A histidine projects from a helix of the target, a bacterial protein of the nuclear transport factor 2 family, with a proline-rich loop on one side and the edge of a strand on the other. Past that strand lies a glycine-rich loop. A helical minibinder of 66 residues lies across this surface.

Target: MPMPDIAAIVRQFHTNYSNQEVEKSALLVIDDVVADINGGAGNGVNGLTFRGRDEFIAWLQHDKIMFPDGKLVHEDLLVSGNMAAIRFYMEGTHLGPVPGPDGIIEPTGRRVHLEVTEFSTFDDGGKLVHVHTLYNTIGLLQQLTGK

Starting binder: EKLSDEEVEELKEELKELYRRIDELEEEAANTDDDDEGNRAMKKIIRLLIRVHDIVSKLKKHEKKQ

Structure prediction before any mutation:
């Protein structure tokens, strides 16, 4: 059996996001996929954990509501075995409501240029098992609000 | 999309309830020191915001056709 092309699969996730087709990524994950954000649950107010395909897609759908024109650019990708590490930037416009520390942040129309790093693990069939997404939450809030 | 007057009123009522629920969850998230409770509240807020976005989009399209 040919080994899955992990690099191509990672690029497919990014293409689905940048083309506003995040629901297609439901085909790229296992049923019990886990997404950890900034350390996951247990990292105070900064980290989140999404469990299962439905929560994984809801996470991406909300991102597209916040940044409907968002694109992932300048990818630096490394693959080793069943793991990938990628650094990229999300460039978009703040056009949807964002949960914040003092309530909902209404759309500001500001441009966002957010550096993101992800570590992903895949199964033998090339399906995503786990992703850990890291970005500077304070930096994002400053870009959204201009403060 | 063609919405009946009844469907418009149902969506408006659902929207009011969604905002009320989001406010409750925001308060819960702000007042808890339990990371699991905070995480659950934030995930619920995200799902409600997705539904709010869907309803607002439908109502805006309906209003433009009026």

All structures and binding effects here are computed rather than measured, and the predictions may be mistaken.

The binder's second helix runs from the target's G42, past L48 and F50, to that histidine, H62, and on to I65. Its first helix reaches target G103 and I104. Mutations always refer to the binder, and each trial is compared with the template, the best design so far.

## Trial 1: N39Q and K61A

Binder N39 rests against target A41 and L48, while K61 makes no lasting contact. With both mutated, the design is predicted to bind better and becomes the template. Q39 hydrogen-bonds to the backbone of target G40, G42 and T49, and its own backbone bonds to that of target N43. Glutamine's extra carbon probably brings its amide within reach of these groups, although K61A may also contribute.

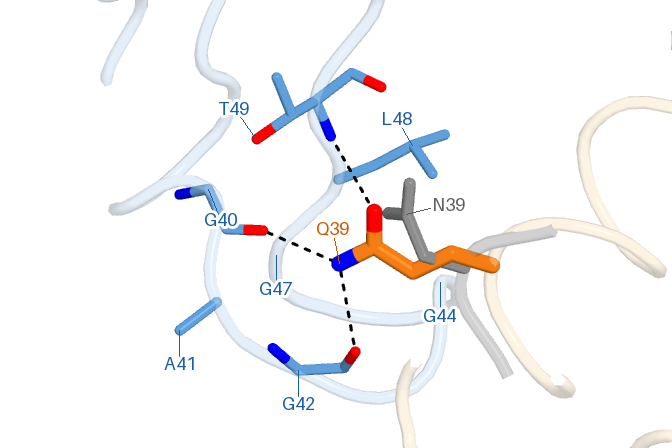
N39Q near target G40, G42, L48 and T49, with the old side chain gray, the new one orange and target residues blue. Each close-up shows one of several predicted models, with close polar atoms joined by dashes; the text follows the consensus of the predictions, so the two can differ.

## Trial 2: Q39H and R47A

Q39 holds the backbone bonds just described, and binder R47 touches target A58. The pair is predicted to be strongly deleterious. H39 keeps the bond to target T49 but loses those to the glycine-rich loop, and A47 falls short of the target. A rigid ring may be unable to bridge loop and strand, though losing the arginine could matter too.

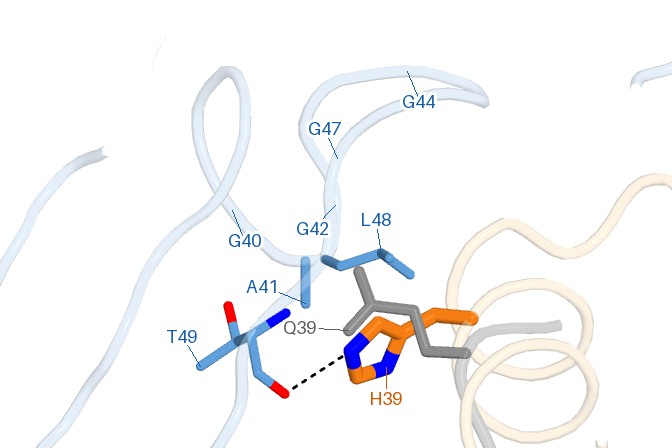
Q39H near target G40, A41, G42, L48 and T49.

## Trial 3: D35Q and H53F

Binder D35 lies against target G42 and N43, and H53 against target I65. This variant ranks far worse than the template. Q35 still meets G42, though not N43, and F53 still meets I65. Such small contact changes do not explain the drop.

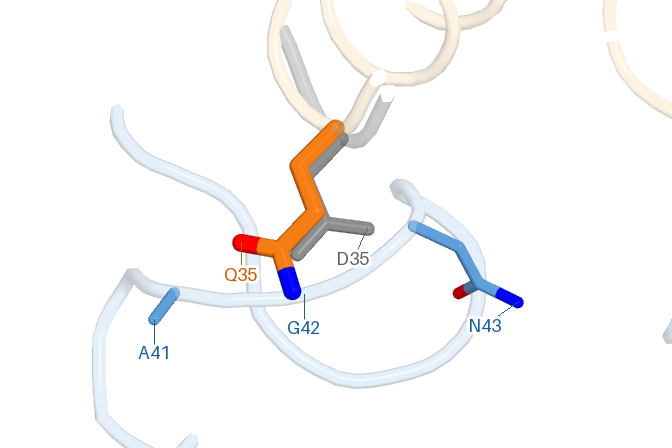
D35Q beside target A41, G42 and N43.

## Trial 4: M42L and L49R

Binder M42 touches target G44 and P99, while L49 sits among target H62, P97 and P99. The double mutant comes out behind in the prediction. L42 contacts target L48 instead, R49 retains only H62, and binder Q39 loses its bonds to G40 and G42. Leaving P99 uncovered by either side chain is a plausible cost.

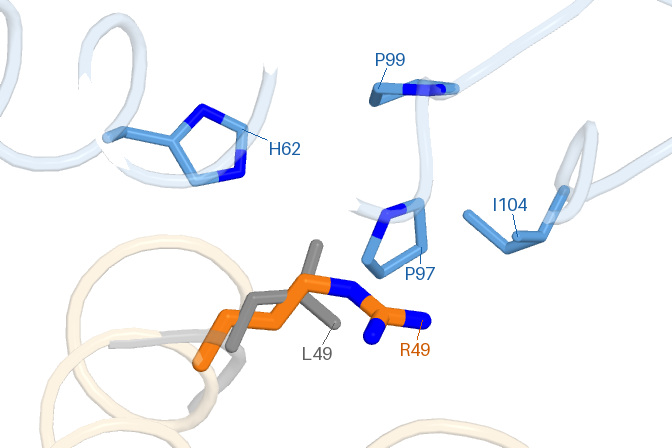
L49R among target H62, P97, P99 and I104.

## Trial 5: E26M and L49Q

Binder E26, on the first helix, touches target G103 and I104 and hydrogen-bonds to the I104 backbone. L49 again starts among H62 and the prolines. The new design outperforms the template in silico and replaces it. M26 gives up the backbone bond but adds contact with P99, while Q49 hydrogen-bonds to H62 and touches P97. The changes look complementary: methionine covers the nonpolar proline that position 49 leaves, and glutamine gives the histidine a polar partner.

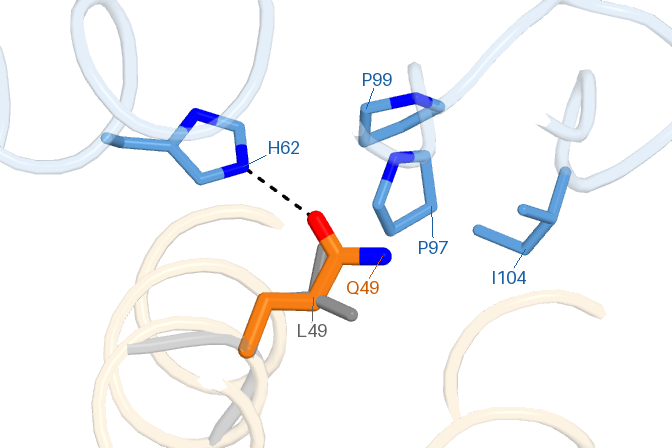
L49Q among target H62, P97, P99 and I104.

## Trial 6: G38D and I46W

Binder G38 only grazes target N43 and G44, whereas I46 nestles against target F50, A58 and H62. The variant is predicted to bind much worse. Its placement on the target is too uncertain to read contacts from. Tryptophan may be too bulky for this central position, or aspartate may be unwelcome beside the loop.

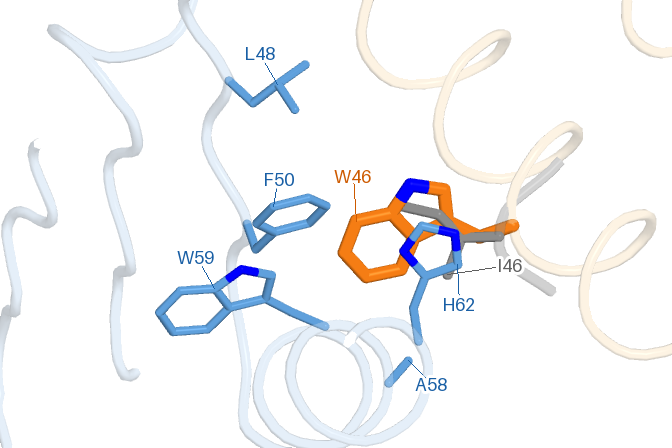
I46W with target F50, A58, W59 and H62.

## Trial 7: M42A and I46V

Binder M42 now contacts target G44, V45 and P99, and I46, one turn along, contacts F50, A58 and H62. Shortening both leaves the design far behind in the prediction. A42 merely brushes target L48, and V46 keeps A58 and H62 but misses F50. Removing nonpolar bulk from the middle of the interface likely leaves it poorly filled.

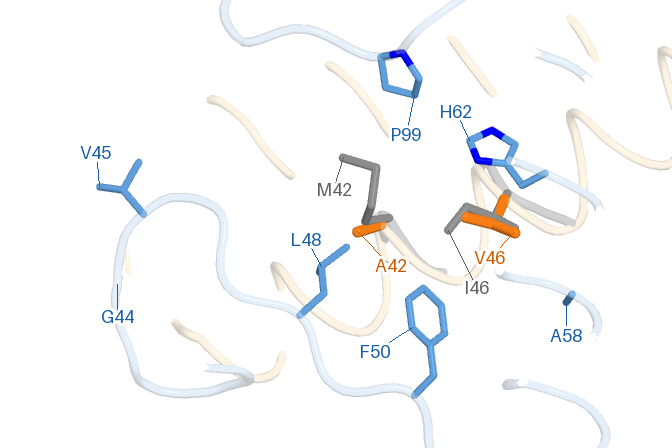
I46V and M42A with target G44, V45, L48, F50, A58, H62 and P99.

## Trial 8: G38A and I46T

Binder G38 skims target N43 and G44, and I46 bears on F50, A58 and H62. These mutations rank much worse. A38 finds no stable partner, T46 misses F50 just as valine did, and binder Q39 loses its bonds to G40 and G42. Threonine is shorter and more polar than isoleucine, so it probably suits the phenylalanine ring poorly.

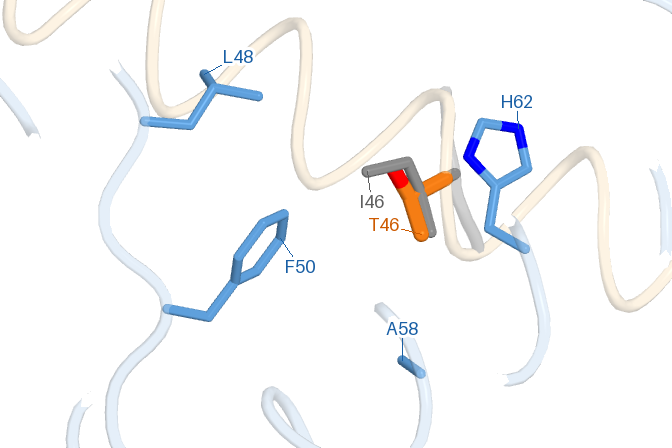
I46T with target L48, F50, A58 and H62.

## Trial 9: Q39M and H53G

Binder Q39 bonds to the backbone of the target's loop and strand, and H53 leans on target I65. The result underperforms by a wide margin in silico, and no reliable bound arrangement emerges. Methionine lacks the amide that makes those bonds, while glycine removes a side chain and tends to destabilize helices. Either could be responsible.

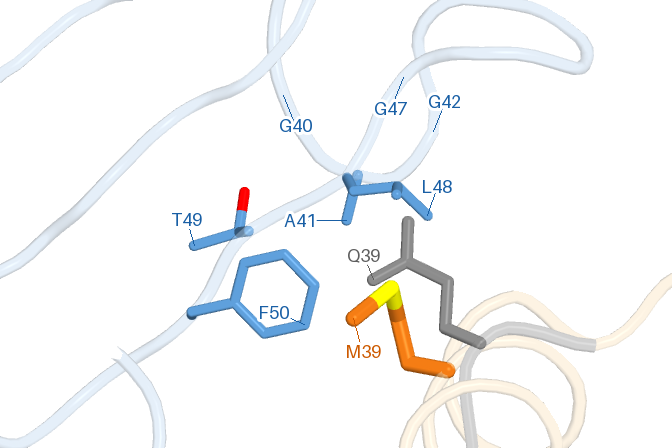
Q39M near target G40, G42, L48 and T49.

## Trial 10: G38Y and E63A

Binder G38, having no side chain, only just reaches target N43 and G44, and E63 has no regular partner. This combination is predicted to be beneficial and is carried forward. Y38 lies against target N46 and L48, and binder D35 gains a bond to the G42 backbone. Binder Q39 loses its bonds to G40 and G42 and now bonds to the backbone of G47 and T49, so those glycine bonds appear dispensable here. The ring probably helps by covering more of the target, although alanine's preference for helices could also count.

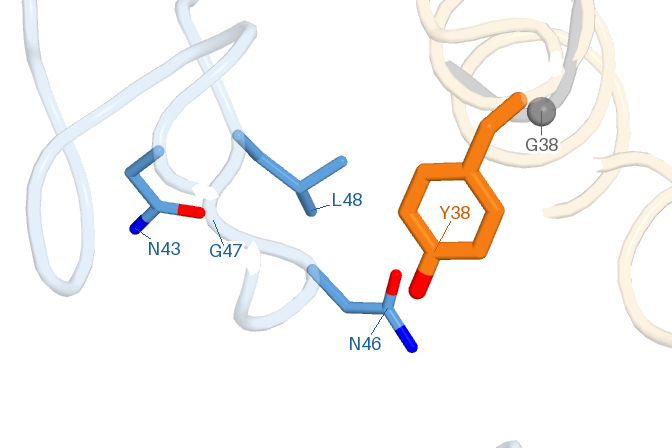
G38Y beside target N43, N46, G47 and L48.

## Trial 11: I46M and Q49K

Binder I46 meets target F50, A58 and H62, and Q49 hydrogen-bonds to H62. Together the mutations are predicted to be highly deleterious. Yet M46 keeps the old partners and adds W59, while K49 bonds to H62 and the P97 backbone. The contacts do not account for the outcome, although ordering flexible side chains and partly burying a charge can both be costly.

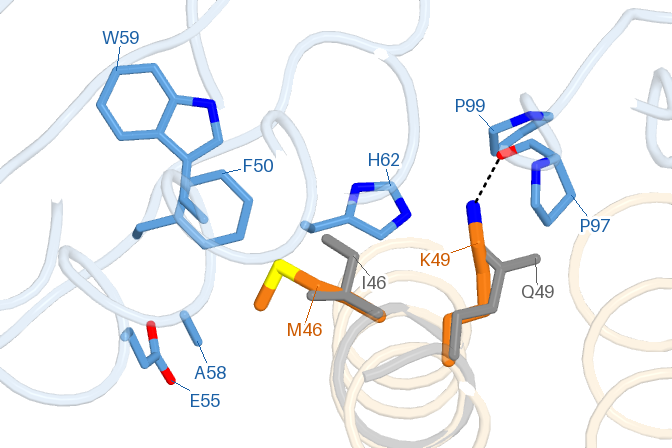
Q49K and I46M with target F50, A58, W59, H62 and P97.

## Trial 12: S4P and Y19R

Neither binder S4, in the opening loop, nor Y19, on the first helix, is in sustained contact with the target. The prediction is essentially neutral, and the template stays. P4 and R19 do not engage the target either, which likely explains the indifference.

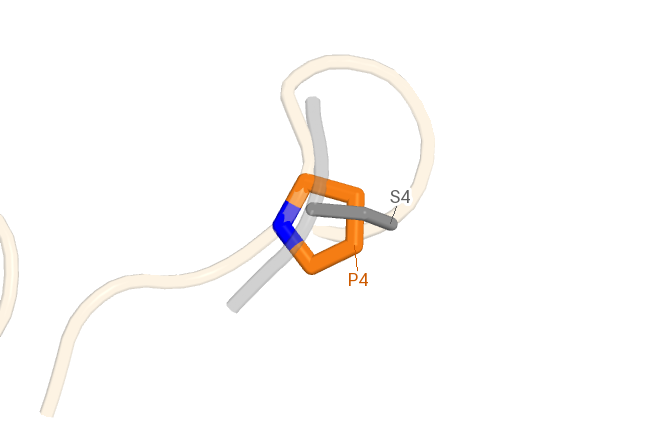
S4P, with no target residue near enough to show.

## Trial 13: Q39S and Q49F

Binder Q39 touches target A41 and L48 and bonds to the G47 and T49 backbone, while Q49 bonds to H62. The variant is predicted to bind worse. S39 keeps only L48 and the T49 bond. F49 spreads over H62, P97, P99 and I104 but cannot supply glutamine's hydrogen bond. The added nonpolar contact apparently fails to repay what is lost at these positions.

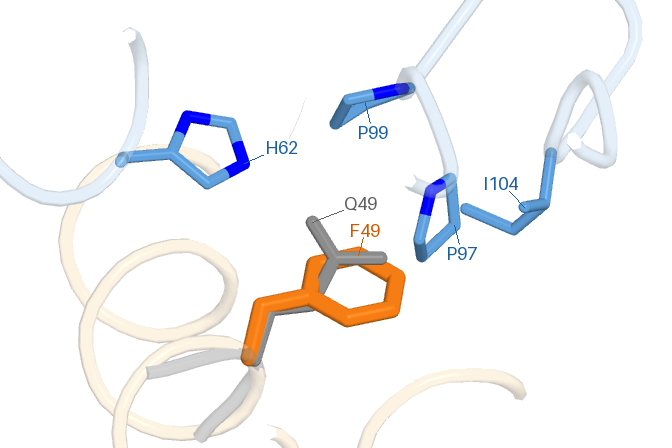
Q49F among target H62, P97, P99 and I104.

## Trial 14: D35A and I46A

Binder D35 touches target A41 and G42 and bonds to the G42 backbone, and I46 fills the space by F50, A58 and H62. With alanine at both, the design ranks far worse, and its position on the target cannot be trusted. A gap at position 46 would fit the valine and threonine results, but the loss of D35 may share the blame.

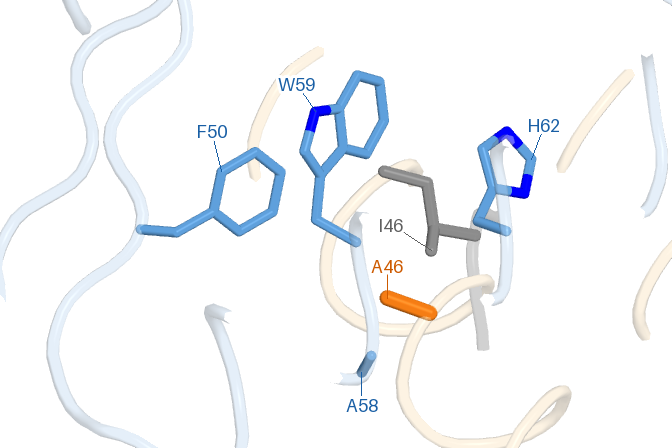
I46A with target F50, A58, W59 and H62.

## Trial 15: I22Y and I50Y

Binder I22 contacts target I104, and I50 contacts target A58 and I65. The tyrosines come out a long way behind in the prediction. Y22 adds P99, but binder M26 loses G103 and I104, and Y50 trades both its partners for Q61. The larger rings seem to disrupt close nonpolar fits.

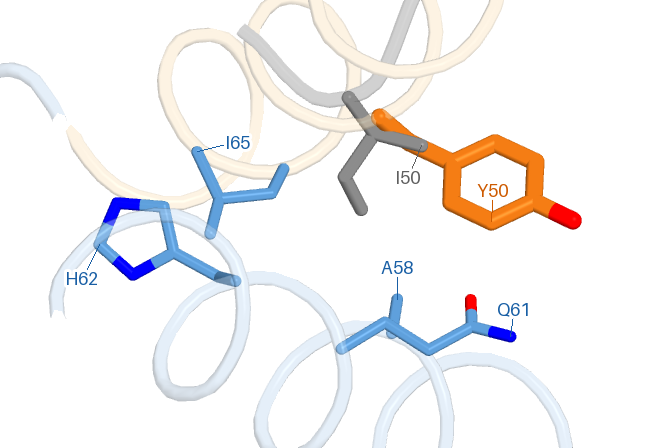
I50Y with target A58, Q61, H62 and I65.

## Trial 16: S4P and V56T

Binder S4 and V56, the latter on the second helix, have no consistent target partners. The variant ranks about level with the template and is not adopted. P4 and T56 also stay clear of the target, so little change is unsurprising.

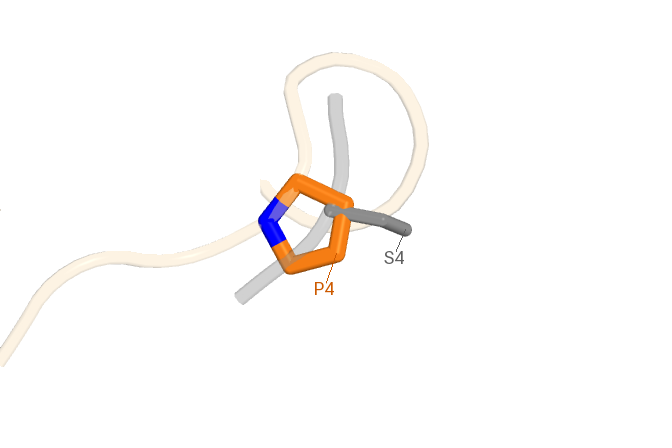
S4P, with no target residue within drawing range.

## What the target wants

The best design comes from trial 10 and is predicted to bind far better than the start, with a confidently modelled interface. It carries E26M, G38Y, N39Q, L49Q, K61A and E63A.

Final binder: EKLSDEEVEELKEELKELYRRIDELMEEAANTDDDDEYQRAMKKIIRLQIRVHDIVSKLKAHAKKQ

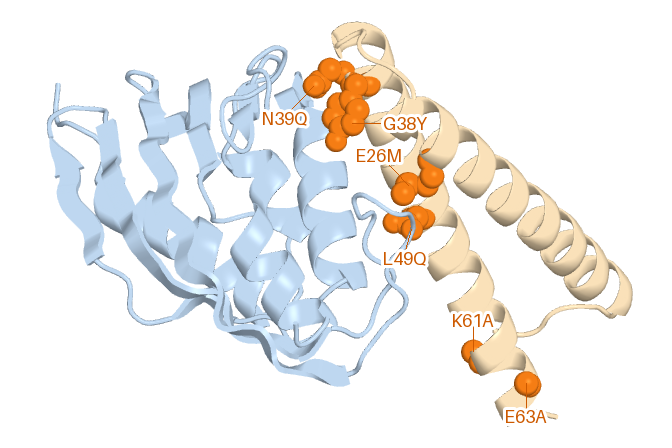
The final complex, with the target pale blue, the binder pale orange and side chains that differ from the start as orange spheres.

Because mutations came in pairs, preferences at single positions are inferences. The predictions favor a nonpolar center of moderate size: binder I46 against target F50, A58 and H62, M42 against L48 and P99, and I50 against A58 and I65. On the first helix, they favor I22 and M26 over the target's I104 loop, with Y38 covering target N46 and L48 across the site.

Around this center they favor well-placed polar groups: binder Q39 and D35 bonding to exposed target backbone, and Q49 bonding to H62. Binder K43, never mutated, forms a salt bridge with target E55 and bonds to the T49 backbone, while H53 covers I65.

The predictions argue against replacing I46, since every variant that does so ranks far worse, whether the substitute is larger, smaller or more flexible. They also disfavor designs that lose glutamine at 39, shorten M42, put a positive charge at 49 or place tyrosines at 22 and 50.